Student: The target is the DUF4326 domain-containing protein from Frankiaceae: MGAGETAVVRLPGLYQPYGPLLRHLRAAGLLVRIGRGTPWGNPYRLRPGASVDERAEVIAAYERDLLARPDLLARLPELRGRALGCWCAPLPCHGDVLARLANVAGQAGS

The starting nanobody is: QVQLVESGGGLVQAGGSLRLSCAASGSISSIDAMGWYRQAPGKQRELVAAIVGDGFTYYADSVKGRFTLSRDNAKNTVYLQMNSLKPEDTAVYYCNVESYGSYWGQGTQVTVSS

The predicted pose of the binder on its target:
């Protein structure tokens, strides 16, 4: 059996504990944080209540920047087969870009 | 505020199949993860399978290739298809749902006879 596909999951808010499923995944090395303070963080900020279009523009800018970073592209296999944790899910976010590219990199090589 | 109804357990001979279901109802705004744990007598509870986020799936090594987890988002229901069952799969199976909190079902017994 192959590994599960890379997907985004919402992390608990500040000061809320992880539930048992996320704790298990973290302990098994299957949960990777992708928020600020990690190499995968999104430098483009969105205000609370940002429009669908504003969010889409930020995500597109993130993808453009990531594709211009061969050092990060070479590290995408680190994300393959893992749950990518961020606070933005289930809203569209930069994690969607990372999950898509990590899944492609695992199949086609990059 | 979230209620879980588990079903599908029972007695089956080795090599047989069972399908567990877990339906979540109540004040559900978003489900972050759903999955199944099991606990055999005298053993610690272990995670069997989970669907996390928008589709990440996890299976314990002992069940990979035999168990399949699926989700019906319209019904907030997760299913565990258990094929090629072994006596070692005998346990109480518990559904767990994470949605701004953690919720547990009451458990359903699965017994696999040799």
């Amino acid at each position: 059996m192959g590994a599960g596909e890379t997907a985004v999951v919402r992390l608990p808010g500040l000061y809320q504990p992880y539930g048992p499923l996320l704790r298990h995944l973290r302990a098994a090395g299957l949960l990777v944080r992708i928020g600020r303070g990690t190499p995968w963080g999104n430098p483009y900020r969105l205000r609370p209540g940002a429009s669908v279009d504003e969010r889409a523009e930020v995500i597109a800018a993130y993808e453009r920047d990531l594709l211009a970073r061969p050092d990060l592209l070479a590290r995408l296999p680190e994300l393959r087969g893992r749950a990518l944790g961020c606070w933005c899910a289930p809203l569209p976010c930069h994690g969607d870009v990372l999950a898509r590219l990590a899944n492609v990199a695992g199949q086609a090589g990059s | 505020q979230v209620q879980l109804v588990e079903s599908g357990g029972g007695l089956v001979q080795a090599g047989g199949s069972l399908r567990l279901s877990c339906a979540a109802s109540g004040s559900i705004s978003s489900i972050d993860a759903m999955g199944w744990y099991r606990q055999a007598p005298g053993k610690q509870r272990e995670l069997v399978a989970a669907i996390v986020g928008d589709g990440f799936t996890y299976y314990a090594d002992s069940v990979k290739g035999r168990f399949t987890l699926s989700r019906d988002n319209a019904k907030n229901t997760v299913y565990l298809q258990m094929n090629s069952l072994k006596p070692e799969d005998t346990a109480v199976y518990y559904c767990n749902v994470e949605s701004y909190g953690s919720y547990w079902g009451q458990g359903t017994q699965v017994t696999v006879s040799s």

Tutor: All structures and outcomes here are computed, so each verdict reflects a predicted interface score and no measured affinity.

Student: Numbering sequentially along each chain, what does the binder swap N96Q do?

Tutor: N96 in CDR3 only grazes the target's P20 and L21. The mutant is level with the parent sequence by the score. The longer glutamine rests against both residues, apparently to little benefit, and N96 stays.

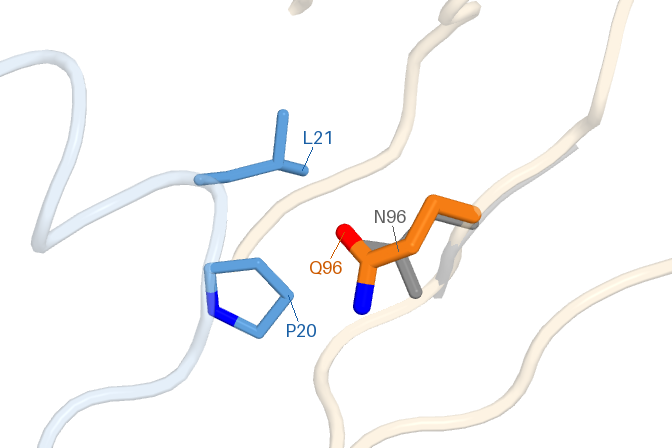
N96Q beside target P20 and L21, with the old side chain gray, the new one orange and target residues blue. These views use one predicted model apiece and draw its polar contacts as dashes; the text counts only contacts that most of the models share.

Student: What about reversing a charge with D54R?

Tutor: D54 in CDR2 hydrogen-bonds to the backbone of target V8 and sits near the like-charged target D96. Predicted affinity is about the same. Arginine keeps the backbone pairing with V8, forms a salt bridge with D96 and reaches target P90 and L91. The contacts look favorable and don't explain the tie, so D54 remains.

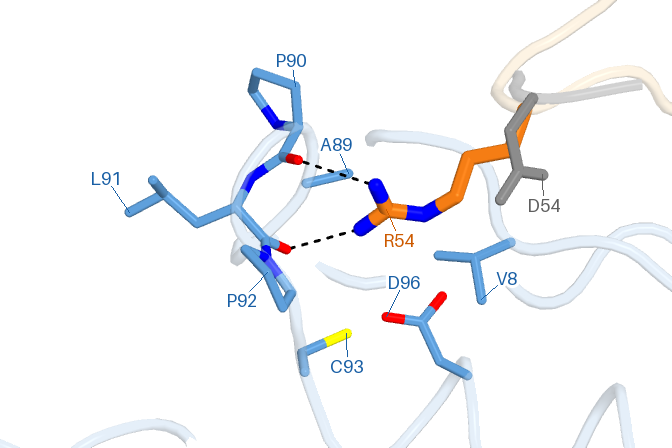
D54R with target V8, P90, L91 and D96.

Student: And F56L?

Tutor: F56 in CDR2 nestles among target L25, L30, G81, R82 and A83. This mutant is inferior by the score. It yields no reliable pose, so its contacts are uncertain, but leucine probably cannot cover that patch as a broad ring does.

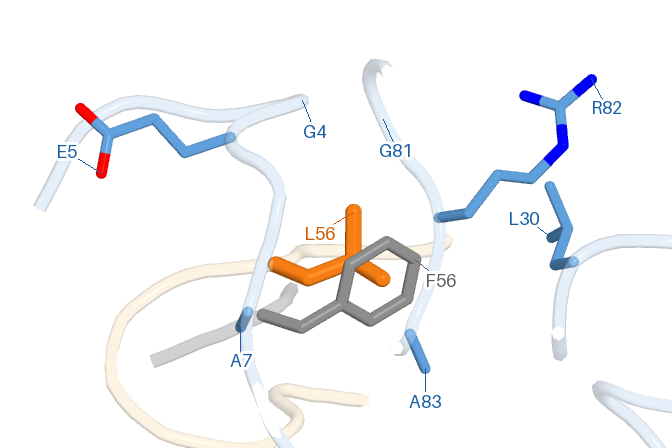
F56L with target L30, G81, R82 and A83.

Student: How does G55R fare next door?

Tutor: G55 just brushes target A7. Predicted affinity is higher, and the mutant becomes the parent sequence. R55 lies against target E5 and pairs with its backbone. Binder V52 loses target L25, while binder D54 loses both its backbone pairing with V8 and its closeness to D96. The loop seems to settle differently, with a positive side chain well suited to the acidic E5.

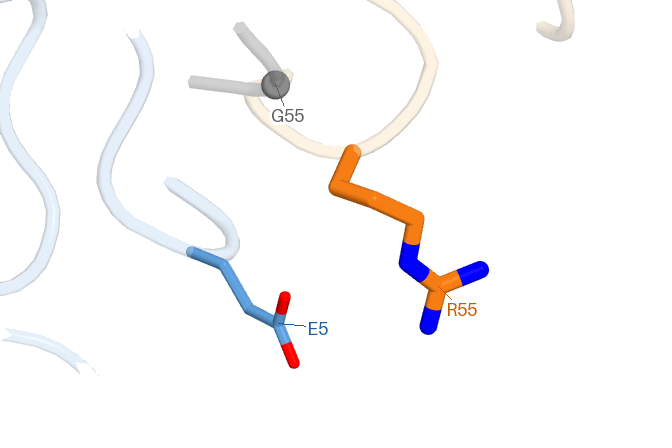
G55R near target E5, with the old binder laid onto the new pose.

Student: What happens with S99D?

Tutor: S99 in CDR3 has only glancing contact with target R10. The score hardly moves, so serine stays. D99 makes a salt bridge with R10, but binder D32 gives up its own and bonds to the R10 backbone instead. Binder Y58 also loses a hydrogen bond to target H24. One salt bridge appears simply to replace another.

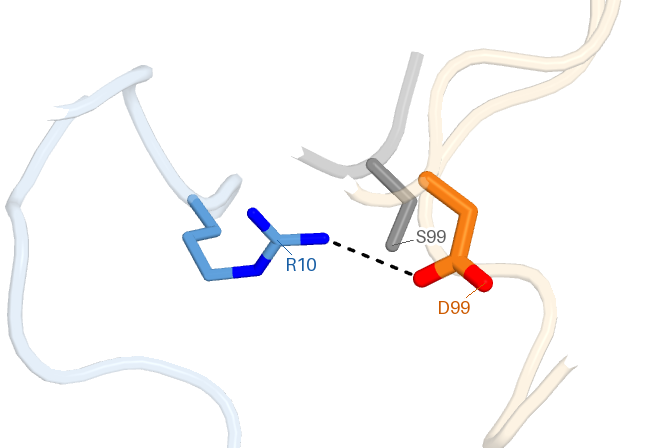
S99D beside target R10.

Student: What does A33F do?

Tutor: A33 in CDR1 sits against target L21. Predicted affinity is much lower, and no trustworthy pose emerges. Although both phenylalanine and leucine are hydrophobic, there is probably too little room here for a ring.

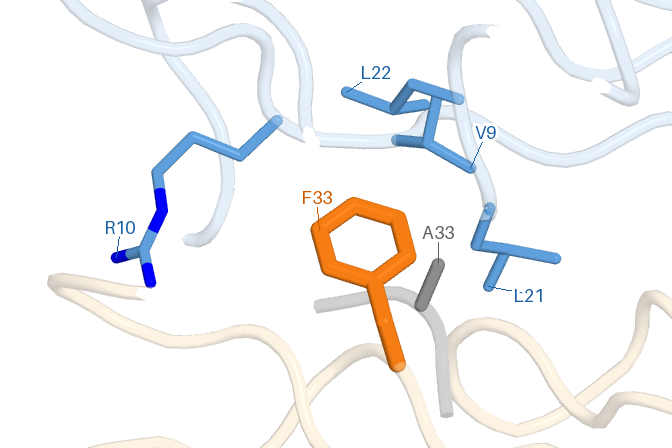
A33F with target V9, R10, L21 and L22.

Student: Back at 56, what about F56G?

Tutor: That removes the ring lying among target L25, L30 and G81 to A83. By the score, the mutant is inferior to the parent sequence. The pose shifts, glycine merely skims target E5 and A7, and binder Y58 lets go of target H24. Together with the leucine result, this suggests the ring helps seat the binder.

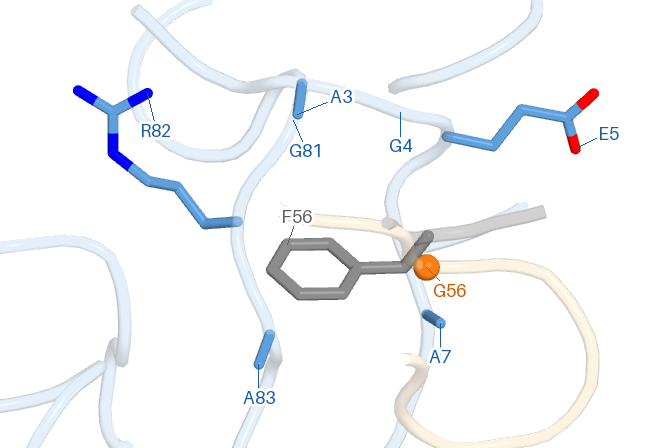
F56G with target E5, A7, G81, R82 and A83.

Student: How about I31L?

Tutor: I31 in CDR1 touches target V8, V9, R10, A89 and P90, and pairs backbone to backbone with R10. The two designs are comparable by the score. Leucine keeps that pairing along with V8, A89 and P90, which may be enough to preserve the fit. I31 is retained.

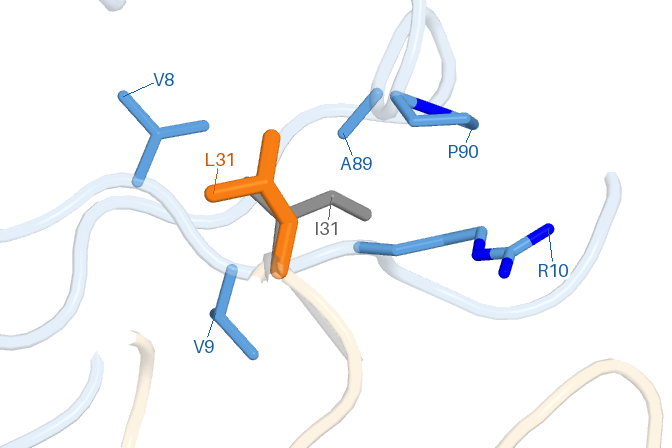
I31L with target V8, V9, R10, A89 and P90.

Student: And A33W?

Tutor: This again replaces the methyl group resting on target L21. The mutant is far inferior by the score. As with phenylalanine, no dependable pose is found, which strengthens the inference that the space is tight.

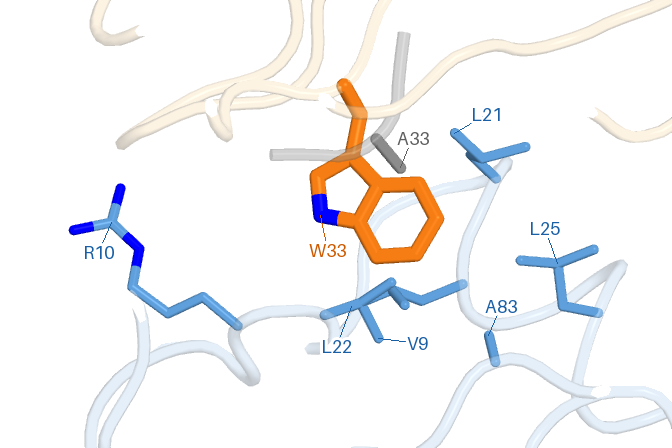
A33W with target V9, R10, L21 and L25.

Student: What comes of S99P?

Tutor: The serine is still only lightly in touch with target R10. With proline, predicted affinity is lower. P99 holds no lasting target contact, and binder Y58 comes away from target H24. Since aspartate is tolerated here, proline's rigid backbone may be the trouble, altering CDR3 and how the binder sits.

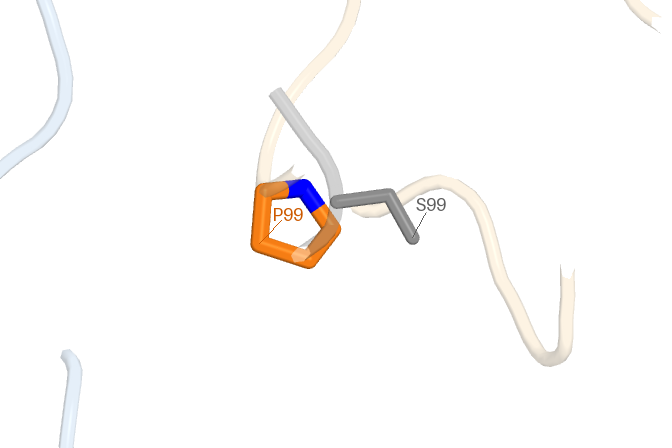
S99P, with the old binder laid onto the new pose and no target residue near enough to draw.

Student: Does Y59V change anything?

Tutor: Y59 in CDR2 has no consistent contact with the target. Predicted affinity is essentially unchanged. Valine has none either, so this side chain probably matters little to the interface. The parent sequence keeps its tyrosine.

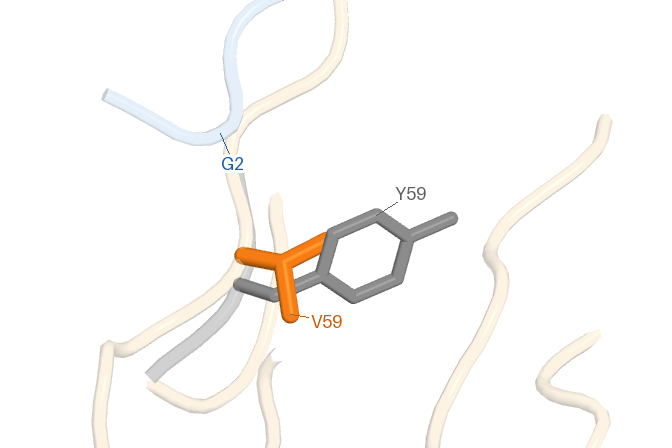
Y59V with target G2.

Student: What about I31M?

Tutor: The isoleucine, as before, spans target V8 to R10, A89 and P90. This mutant is superior by the score and takes over as the parent sequence. Methionine keeps the backbone bond with R10 and leans on A89 and P90, while binder S29 now reaches P90 too. Its own contacts are fewer, so they don't explain the gain. Perhaps an unbranched, flexible side chain lets CDR1 settle better than isoleucine or leucine does.

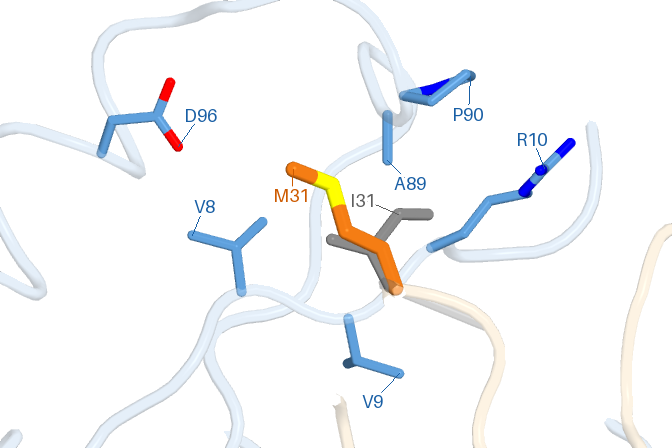
I31M with target V8, V9, R10, A89 and P90.

Student: And S29V in the same loop?

Tutor: S29 now rests against target P90. The swap gives higher predicted affinity and joins G55R and I31M in the parent sequence. Valine holds the P90 contact, and its nonpolar surface likely suits the proline ring better than a hydroxyl. Elsewhere, binder M31, R55 and S99 gain contacts with target V8, E5 and R10 respectively, the last a hydrogen bond. Binder A50 loses target L21.

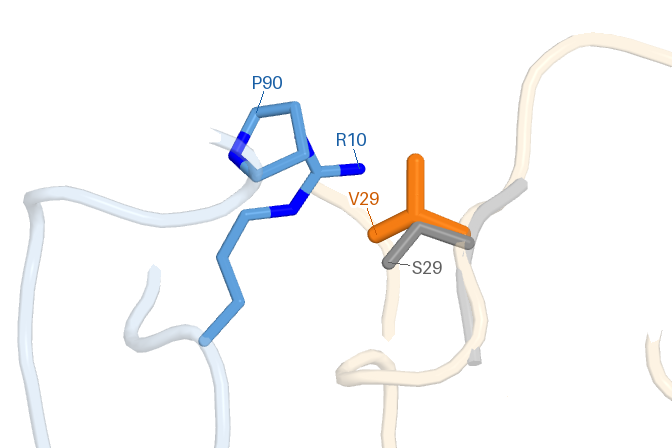
S29V with target R10 and P90.

Student: How does R55W compare?

Tutor: By now R55 has a salt bridge with target E5, besides lying against it and pairing with its backbone. Predicted affinity comes out lower. Tryptophan still touches E5 but makes neither polar link, and binder W104 loses target P20. Bulk alone seems a poor substitute for arginine's charge, so R55 stays.

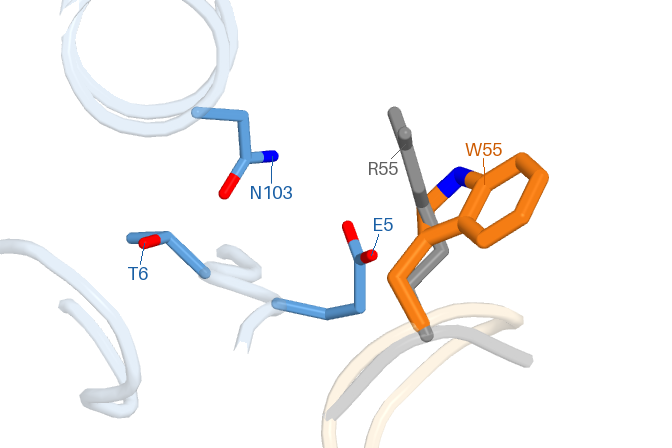
R55W with target E5, T6 and N103.

Student: What about V29L?

Tutor: V29 sits against target P90. The score marks this mutant as inferior. Leucine touches both P90 and target R10, but binder S99 loses its hydrogen bond to R10 and binder Y100 loses target P12. The longer side chain may disturb the way CDR3 meets this stretch, and valine is kept.

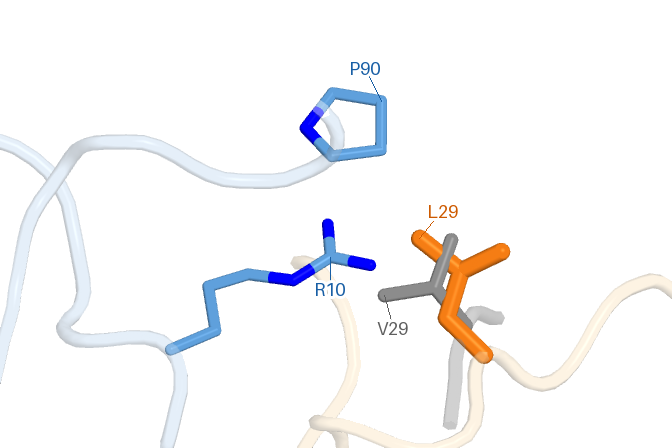
V29L with target R10 and P90.

Student: And G35Y?

Tutor: G35, at the end of CDR1, makes only faint contact with target L21. Predicted affinity is far lower, with no convincing pose. As at position 33, a ring probably takes up space that L21 needs.

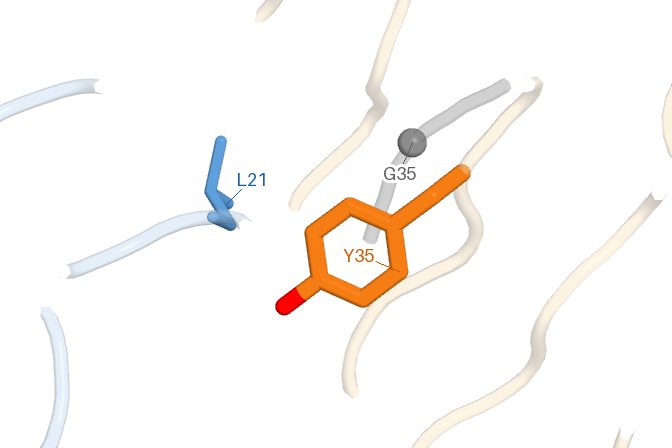
G35Y beside target L21.

Student: Which design is best overall?

Tutor: The one carrying S29V, I31M and G55R. It is far superior to the start by the score, though its predicted interface is only moderately confident. Its sequence is: QVQLVESGGGLVQAGGSLRLSCAASGSIVSMDAMGWYRQAPGKQRELVAAIVGDRFTYYADSVKGRFTLSRDNAKNTVYLQMNSLKPEDTAVYYCNVESYGSYWGQGTQVTVSS

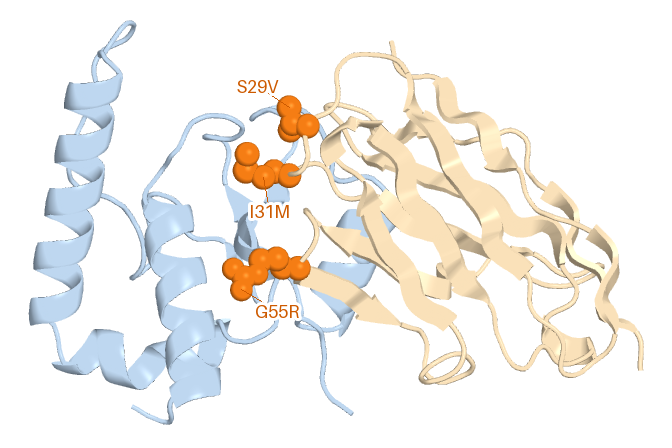
The whole final complex, with the target pale blue, the binder pale orange and side chains that differ from the start as orange spheres.

Student: So what does this target want from a binder?

Tutor: The predictions favor room for target L21, with small residues at binder 33 and 35, and a large aromatic at 56 for the patch around target L25, L30 and G81 to A83. They favor arginine at 55 facing target E5, compact valine at 29 against target P90, and flexible methionine at 31 beside V8, A89 and P90.

Other contacts are modelled but never directly tested by a swap. Binder Y37, L47 and E98 surround target L21, binder D32 makes a salt bridge with R10, and binder Y58 holds H24.

The predictions argue against rings at 33 or 35, shrinking F56, tryptophan at 55, leucine at 29 and proline at 99. New salt bridges from 54 or 99 bring no clear predicted gain, so an added contact is best judged alongside what happens across the rest of the interface.